User: The target is a 4Fe-4S ferredoxin-type domain-containing protein from Bacteroidales. How does this 87-residue minibinder sit on it?

Target: MFNRRSREVISLQIFERKCTGCENCVEKCRRKVIGMTYKDGRSYATVEYPERCAGCGKCEFVCPSDAIELITA

Starting design: GKVPKFLSEVYERLSERVDKVSRDKARDEFRKIVDKISRKYGIKVSADISFVRDEDDDDDRNYLIVKLIDKDPEDGWSNYFFFRLKQ

Predicted complex (target, then binder):
Amino acid sequence: MFNRRSREVISLQIFERKCTGCENCVEKCRRKVIGMTYKDGRSYATVEYPERCAGCGKCEFVCPSDAIELITA
Amino acid sequence: GKVPKFLSEVYERLSERVDKVSRDKARDEFRKIVDKISRKYGIKVSADISFVRDEDDDDDRNYLIVKLIDKDPEDGWSNYFFFRLKQ
């Protein structure tokens, strides 16, 4: 029986210079894929546990500056 | 922009090889492929290749992950490609 709930994650991309440091993506990711890095006086989103990504797309949706792109099949 | 075309070509070439290369040689071979395409597009990246497994619950996710980090300080991006491995 095929699994229609799964999304095949192809890529997850973060544009660090677009990130505002709002942490919306961290708060919405229940699988804790994304965290925050602090560097050079700036906070931005980073991928900490990529293997946990289930392809739900919430991080991309809640990002106010379009700093996250998720591609699934 | 040249970055989307670069990423598309990297994904295509790695996809062709992921099931054909031994685990012991995958890091070196994939890095060489990325380097060749990087030179073609004039995009400087660092590449990290890792094997990771998420055995959580009902969805055994066994991946070869290719992390690309843009070395250009003005454009700054990172990209993770996910290649699901068969068990």

Model: All structures and binding outcomes here are computed, not measured. The binder's third strand pairs with a target strand, with backbone hydrogen bonds from Ser78, Tyr80 and Phe82 to target Ile14, Leu12 and Ile10. Its first two strands cover target Pro50 and Glu51, while its loop residue Asp54 forms a salt bridge with target Arg31.

User: The first step changes the binder's glycine 76 to proline, serine 78 to threonine and phenylalanine 81 to leucine. Loop residue Gly76 and strand residue Ser78 make backbone bonds to target Glu16 and Ile14, and Phe81 rests against target Ser11. Is predicted binding gained or reduced?

Model: Gained, so this becomes the working design. Pro76 leans on target Arg17, while Thr78 and Leu81 keep the old contacts. Asn79 gains hydrogen bonds to target Ser11 and Gln13, and Arg84 a salt bridge to target Glu8. These may explain the gain, though no substitution is isolated.

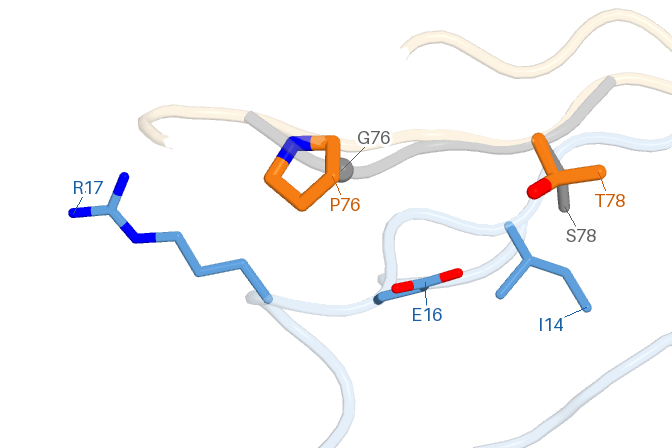
Glycine 76 to proline and serine 78 to threonine, with old side chains gray, new ones orange, and target Ile14, Glu16 and Arg17 blue. Each close-up shows one of several predicted models, with close polar atoms joined by dashes; some don't hold up in repeat predictions, and the text doesn't count them.

User: Next come valine 52 to asparagine and tyrosine 63 to histidine, on neighboring strands that touch target Glu51. Is predicted binding up, down or flat?

Model: Down sharply. Asn52 still meets target Glu51, but His63 has no stable contact. This patch may prefer less polar side chains.

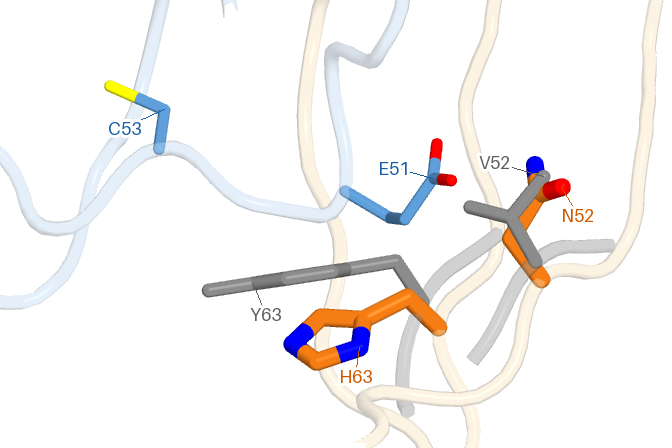
Valine 52 to asparagine and tyrosine 63 to histidine, near target Glu51 and Cys53.

User: Helix residue Leu7 grazes target Gln13, loop residue Arg61 lies near target Arg31, and Arg84 pairs with target Glu8. Would leucine 7 to glutamate, arginine 61 to threonine and arginine 84 to glutamate hurt the binder's grip?

Model: Yes, predicted binding is far weaker, and no reliable pose emerges. Glu84 might repel target Glu8, though the other substitutions could matter too.

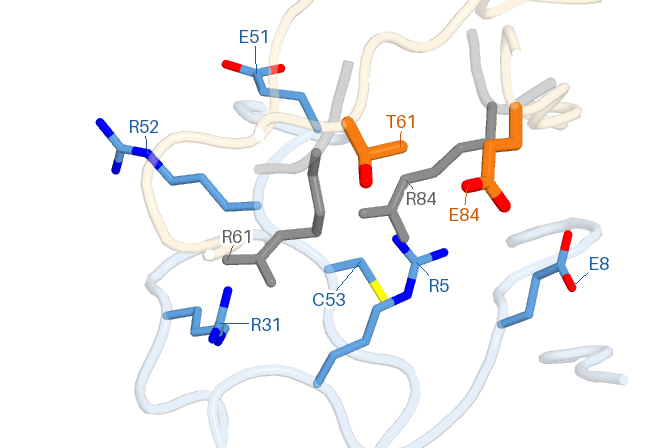
Arginine 61 to threonine and arginine 84 to glutamate, with target Glu8 and Arg31.

User: Val52 and Tyr63 touch target Glu51, and loop residue Glu74 has a backbone hydrogen bond to target Arg17. Might valine 52 to leucine, tyrosine 63 to leucine and glutamate 74 to serine make binding poorer?

Model: Yes, poorer binding is expected. All three contacts survive, so the cause is unclear. Leucine may be an inadequate substitute for the broad ring of Tyr63.

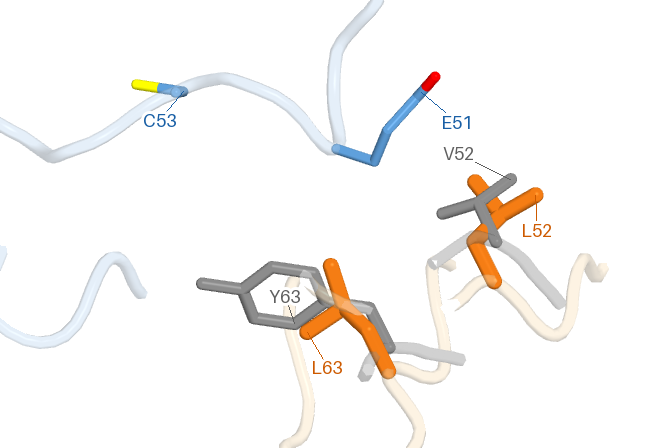
Tyrosine 63 to leucine and valine 52 to leucine, near target Glu51 and Cys53.

User: Consider glutamate 74 to arginine, aspartate 75 to leucine and leucine 81 to phenylalanine. Glu74 bonds to target Arg17, Asp75 brushes target Phe15 and Arg17, and Leu81 meets target Ser11. Is modelled binding gained or reduced?

Model: Reduced. Arg74 and Leu75 only skim target Arg17. Phe81 still meets target Ser11, but Asn79 loses both hydrogen bonds. The starting design also has Phe81 and lacks those bonds, so the ring may disturb them.

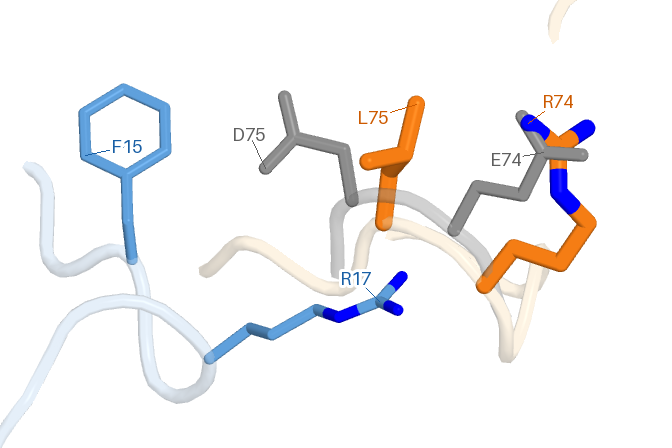
Aspartate 75 to leucine and glutamate 74 to arginine, beside target Phe15 and Arg17.

User: Arg53 grazes target Glu51, Trp77 lies against target Phe15, and Phe82 nestles among target Val9, Ile10, Ser11, Leu12 and Pro50. After arginine 53 to glycine, tryptophan 77 to alanine and phenylalanine 82 to tyrosine, is predicted binding up, down or flat?

Model: Far down, with the binder's placement uncertain. Plausibly, glycine loosens the first strand, alanine gives up aromatic packing, or tyrosine's hydroxyl fits poorly in a largely nonpolar site.

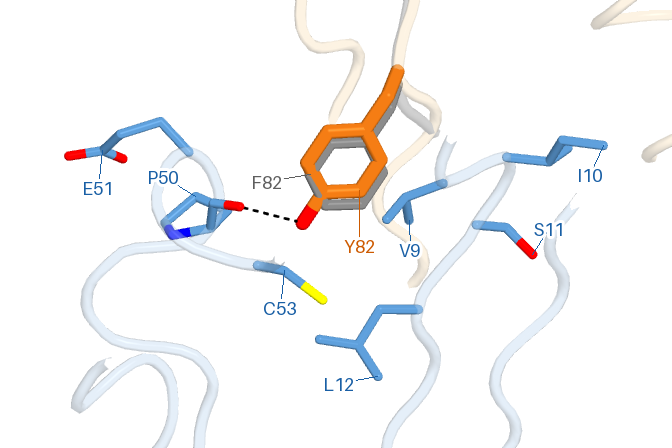
Phenylalanine 82 to tyrosine, among target Val9, Ile10, Leu12 and Pro50.

User: Val52 touches target Glu51, and Asp75 brushes target Phe15 and Arg17. Would valine 52 to leucine with aspartate 75 to glutamate hurt the grip?

Model: No, it is predicted to improve, and both enter the working design. Leu52 and Ile65 contact target Glu51, while Glu75 reaches target Phe15 and forms a salt bridge with target Lys18. Longer side chains may fill out the interface, but Leu52 also appears in an earlier, poorer variant, and neither earns sole credit.

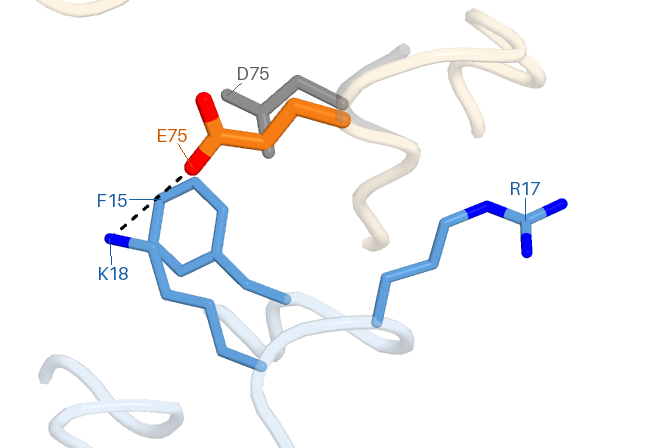
Aspartate 75 to glutamate, with target Phe15, Arg17 and Lys18.

User: Helix residue Val3 grazes target Gln13, Arg61 contacts target Ser6 and Ala54, and Asn79 hydrogen-bonds to target Ser11 and Gln13. Might valine 3 to serine, arginine 61 to glycine and asparagine 79 to aspartate make binding poorer?

Model: Yes, much poorer binding is expected, without a dependable pose. Aspartate lacks asparagine's hydrogen-bond donor, which could matter, as could losing Arg61.

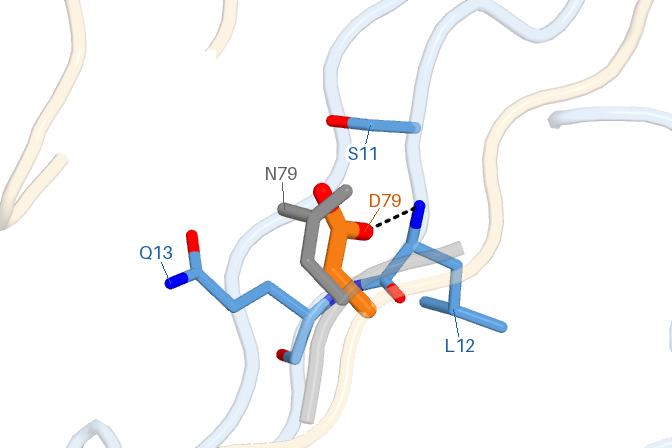
Asparagine 79 to aspartate, opposite target Ser11, Leu12 and Gln13.

User: Tyr63 rests on target Glu51, and Glu75 engages target Phe15 and Lys18. Is binding gained or reduced with tyrosine 63 to phenylalanine and glutamate 75 to lysine?

Model: Neither; the prediction is about unchanged, and the working design stays. Phe63 keeps the packing, while Lys75 makes no lasting contact. The hydroxyl and the salt bridge both appear dispensable, unless opposing effects cancel.

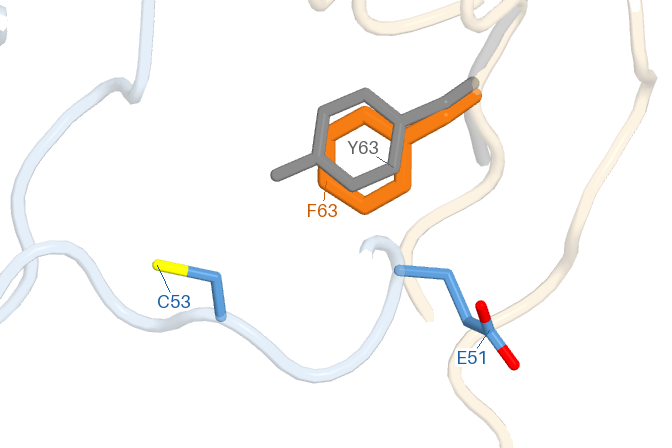
Tyrosine 63 to phenylalanine, near target Glu51 and Cys53.

User: Loop residue Pro73 has a backbone bond to target Arg17, Phe82 fills its nonpolar site, and Arg84 pairs with target Glu8. Up, down or flat after proline 73 to aspartate, phenylalanine 82 to methionine and arginine 84 to lysine?

Model: Predicted binding is down steeply. The backbone bonds persist, but Met82 packs only against target Val9, and Lys84 loses the salt bridge and sits near the positive target Arg5. Both losses probably contribute.

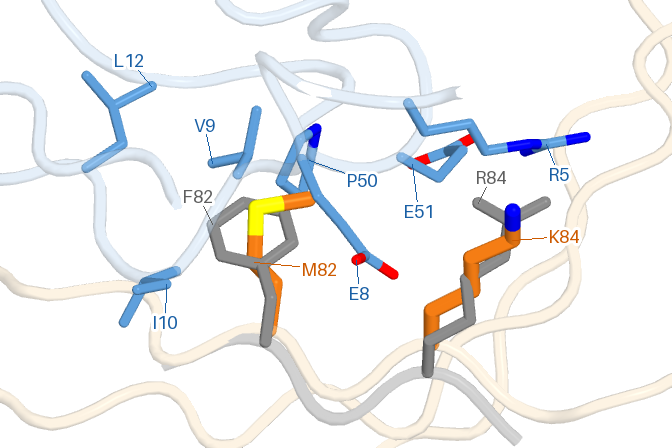
Phenylalanine 82 to methionine and arginine 84 to lysine, with target Arg5, Glu8, Val9 and Pro50.

User: Asp54 pairs with target Arg31, Pro76 leans on target Arg17, and Phe82 occupies the same site. Would aspartate 54 to lysine, proline 76 to tyrosine and phenylalanine 82 to tryptophan hurt the grip?

Model: Yes, it is expected to weaken greatly. Tyr76 touches target Glu16 and Arg17, and Lys54 trades the salt bridge for a bond to the backbone of target Cys53. Trp82 keeps most contacts, but Tyr63 and Ile65 lose packing. Charge reversal and crowding by the larger ring are plausible causes.

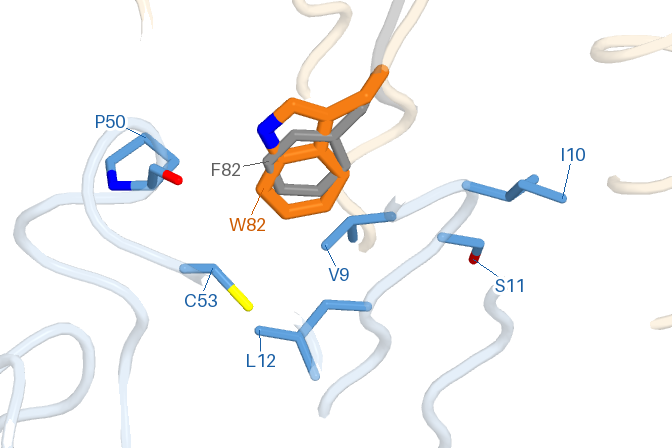
Phenylalanine 82 to tryptophan, among target Val9, Leu12 and Pro50.

User: Now take arginine 61 to asparagine, leucine 81 to tyrosine and phenylalanine 82 to leucine. Arg61 contacts target Ser6 and Ala54, Leu81 skims target Ile10 and Ser11, and Phe82 lies between the target strand and target Pro50. Might this variant bind more poorly?

Model: Yes, far poorer binding is predicted, with no trustworthy pose to explain it. Losing the Phe82 ring is one possible cause.

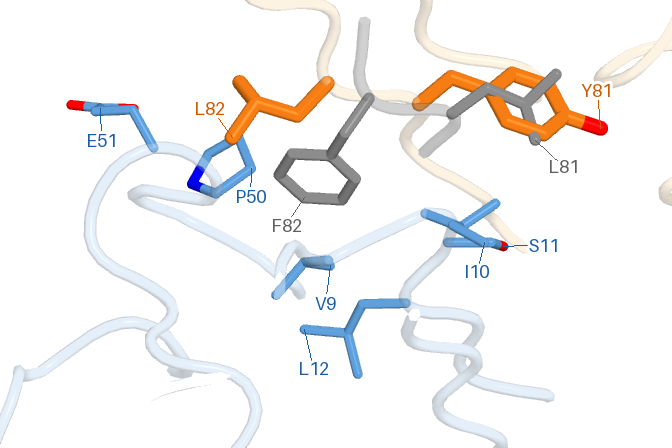
Phenylalanine 82 to leucine and leucine 81 to tyrosine, with target Ile10, Ser11 and Pro50.

User: Gly1 has no stable contact, Val3 grazes target Gln13, and Glu74 now only brushes target Arg17. Is predicted binding gained or reduced with glycine 1 to serine, valine 3 to alanine and glutamate 74 to lysine?

Model: Gained, and all three join the working design. Ser1 and Ala3 make no lasting contact and Lys74 just brushes target Arg17, so the contacts do not explain it.

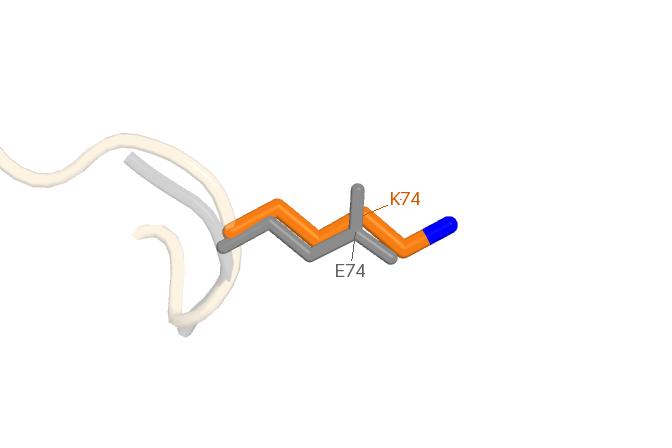
Glutamate 74 to lysine, with no target residue close enough to draw.

User: Asp54 pairs with target Arg31 and touches target Glu51 and Arg52, while Glu75 rests on target Phe15. After aspartate 54 to glutamate and glutamate 75 to glycine, is modelled binding up, down or flat?

Model: Down. Glu54 keeps the packing but loses its salt bridge and brings its charge near target Glu51, while Gly75 leaves target Phe15. The longer acid may put its charge in a less favorable place.

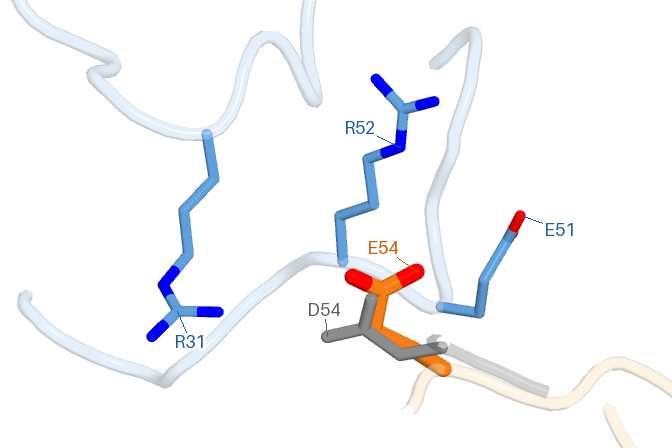
Aspartate 54 to glutamate, with target Arg31, Glu51 and Arg52.

User: Lys74 brushes target Arg17, Trp77 covers target Gln13 and Phe15, and Tyr80 lies against target Val47 and Pro50, bonding to that valine's backbone. Would lysine 74 to tryptophan, tryptophan 77 to valine and tyrosine 80 to leucine hurt the grip?

Model: Yes, the predicted loss is large, and the pose is unresolved. Removing two rings and a bonding hydroxyl from the pairing strand is a likely reason.

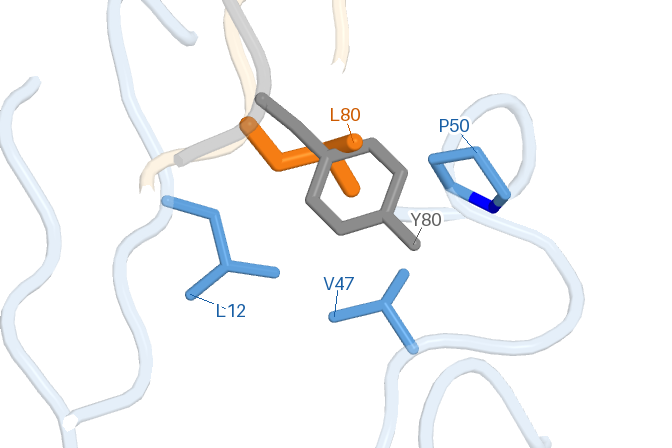
Tyrosine 80 to leucine, laid onto the earlier design's pose, with target Leu12, Val47 and Pro50.

User: Arg61 touches target Ala54 near target Arg31, and Leu81 skims target Ile10 and Ser11. Might arginine 61 to lysine with leucine 81 to asparagine make binding poorer?

Model: Yes, much poorer binding is expected, with no reliable placement. Lysine keeps the charge, so arginine's shape may matter, or asparagine may destabilize the strand.

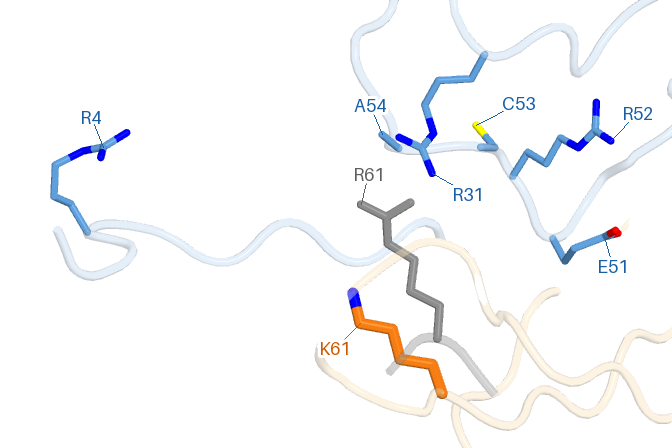
Arginine 61 to lysine, near target Arg31, Glu51 and Ala54.

User: Helix residue Tyr11 meets target Ile10, Ile65 covers target Pro50 and Glu51, and Pro76 contacts target Glu16 and Arg17. Is predicted binding gained or reduced with tyrosine 11 to leucine, isoleucine 65 to asparagine and proline 76 to histidine?

Model: Greatly reduced, and the pose is uncertain. Lost nonpolar packing or a looser loop could be responsible.

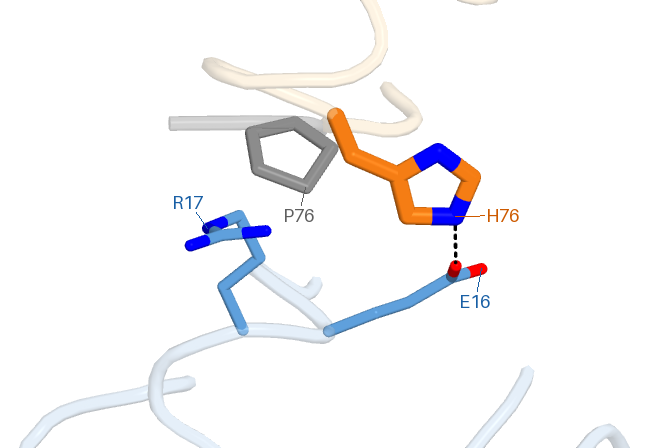
Proline 76 to histidine, beside target Glu16 and Arg17.

User: Arg53 lightly touches target Glu51, Pro73 target Arg17, and Leu81 target Ile10 and Ser11. Up, down or flat after arginine 53 to tyrosine, proline 73 to tyrosine and leucine 81 to methionine?

Model: Predicted binding is far down, without a dependable pose. Such light contacts do not account for the drop.

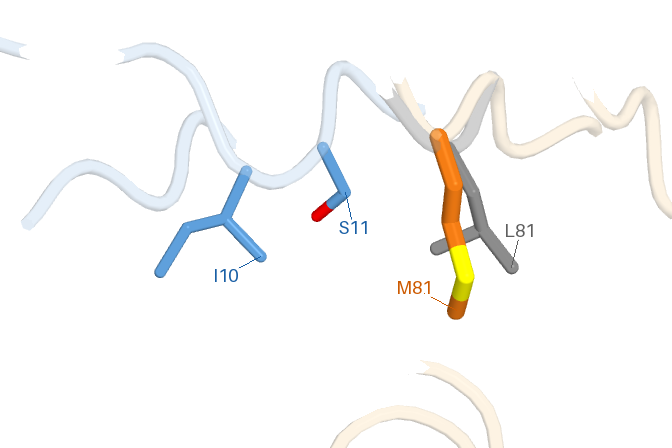
Leucine 81 to methionine, beside target Ile10 and Ser11.

User: Which design comes out best?

Model: The working design from the first, seventh and thirteenth steps together. It has a confidently modelled interface and is predicted to bind far better than the start.

Final design: SKAPKFLSEVYERLSERVDKVSRDKARDEFRKIVDKISRKYGIKVSADISFLRDEDDDDDRNYLIVKLIDKDPKEPWTNYLFFRLKQ

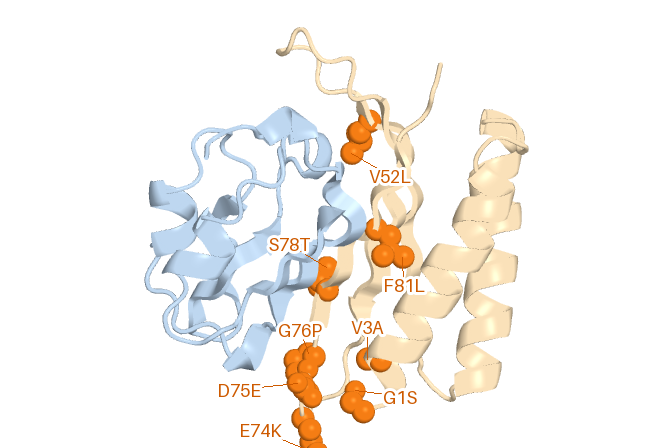
The final complex, with the target pale blue, the binder pale orange and side chains that differ from the start as orange spheres.

User: What does this target want from a binder?

Model: The predictions favor a strand paired with target Ile10 through Ile14, carrying aromatic Trp77, Tyr80 and Phe82, hydrogen-bonding Asn79, and Arg84 facing target Glu8. Over target Pro50 and Glu51, they favor nonpolar Leu52 and Ile65, with tyrosine or phenylalanine at binder position 63. The short acid Asp54 suits target Arg31, and Pro76 fits against target Arg17.

They disfavor reversing the charge of Asp54 or Arg84, putting asparagine at binder position 52 or 65, and replacing Arg61, Leu81 or Phe82. Because every step combines substitutions, each of these preferences remains an inference.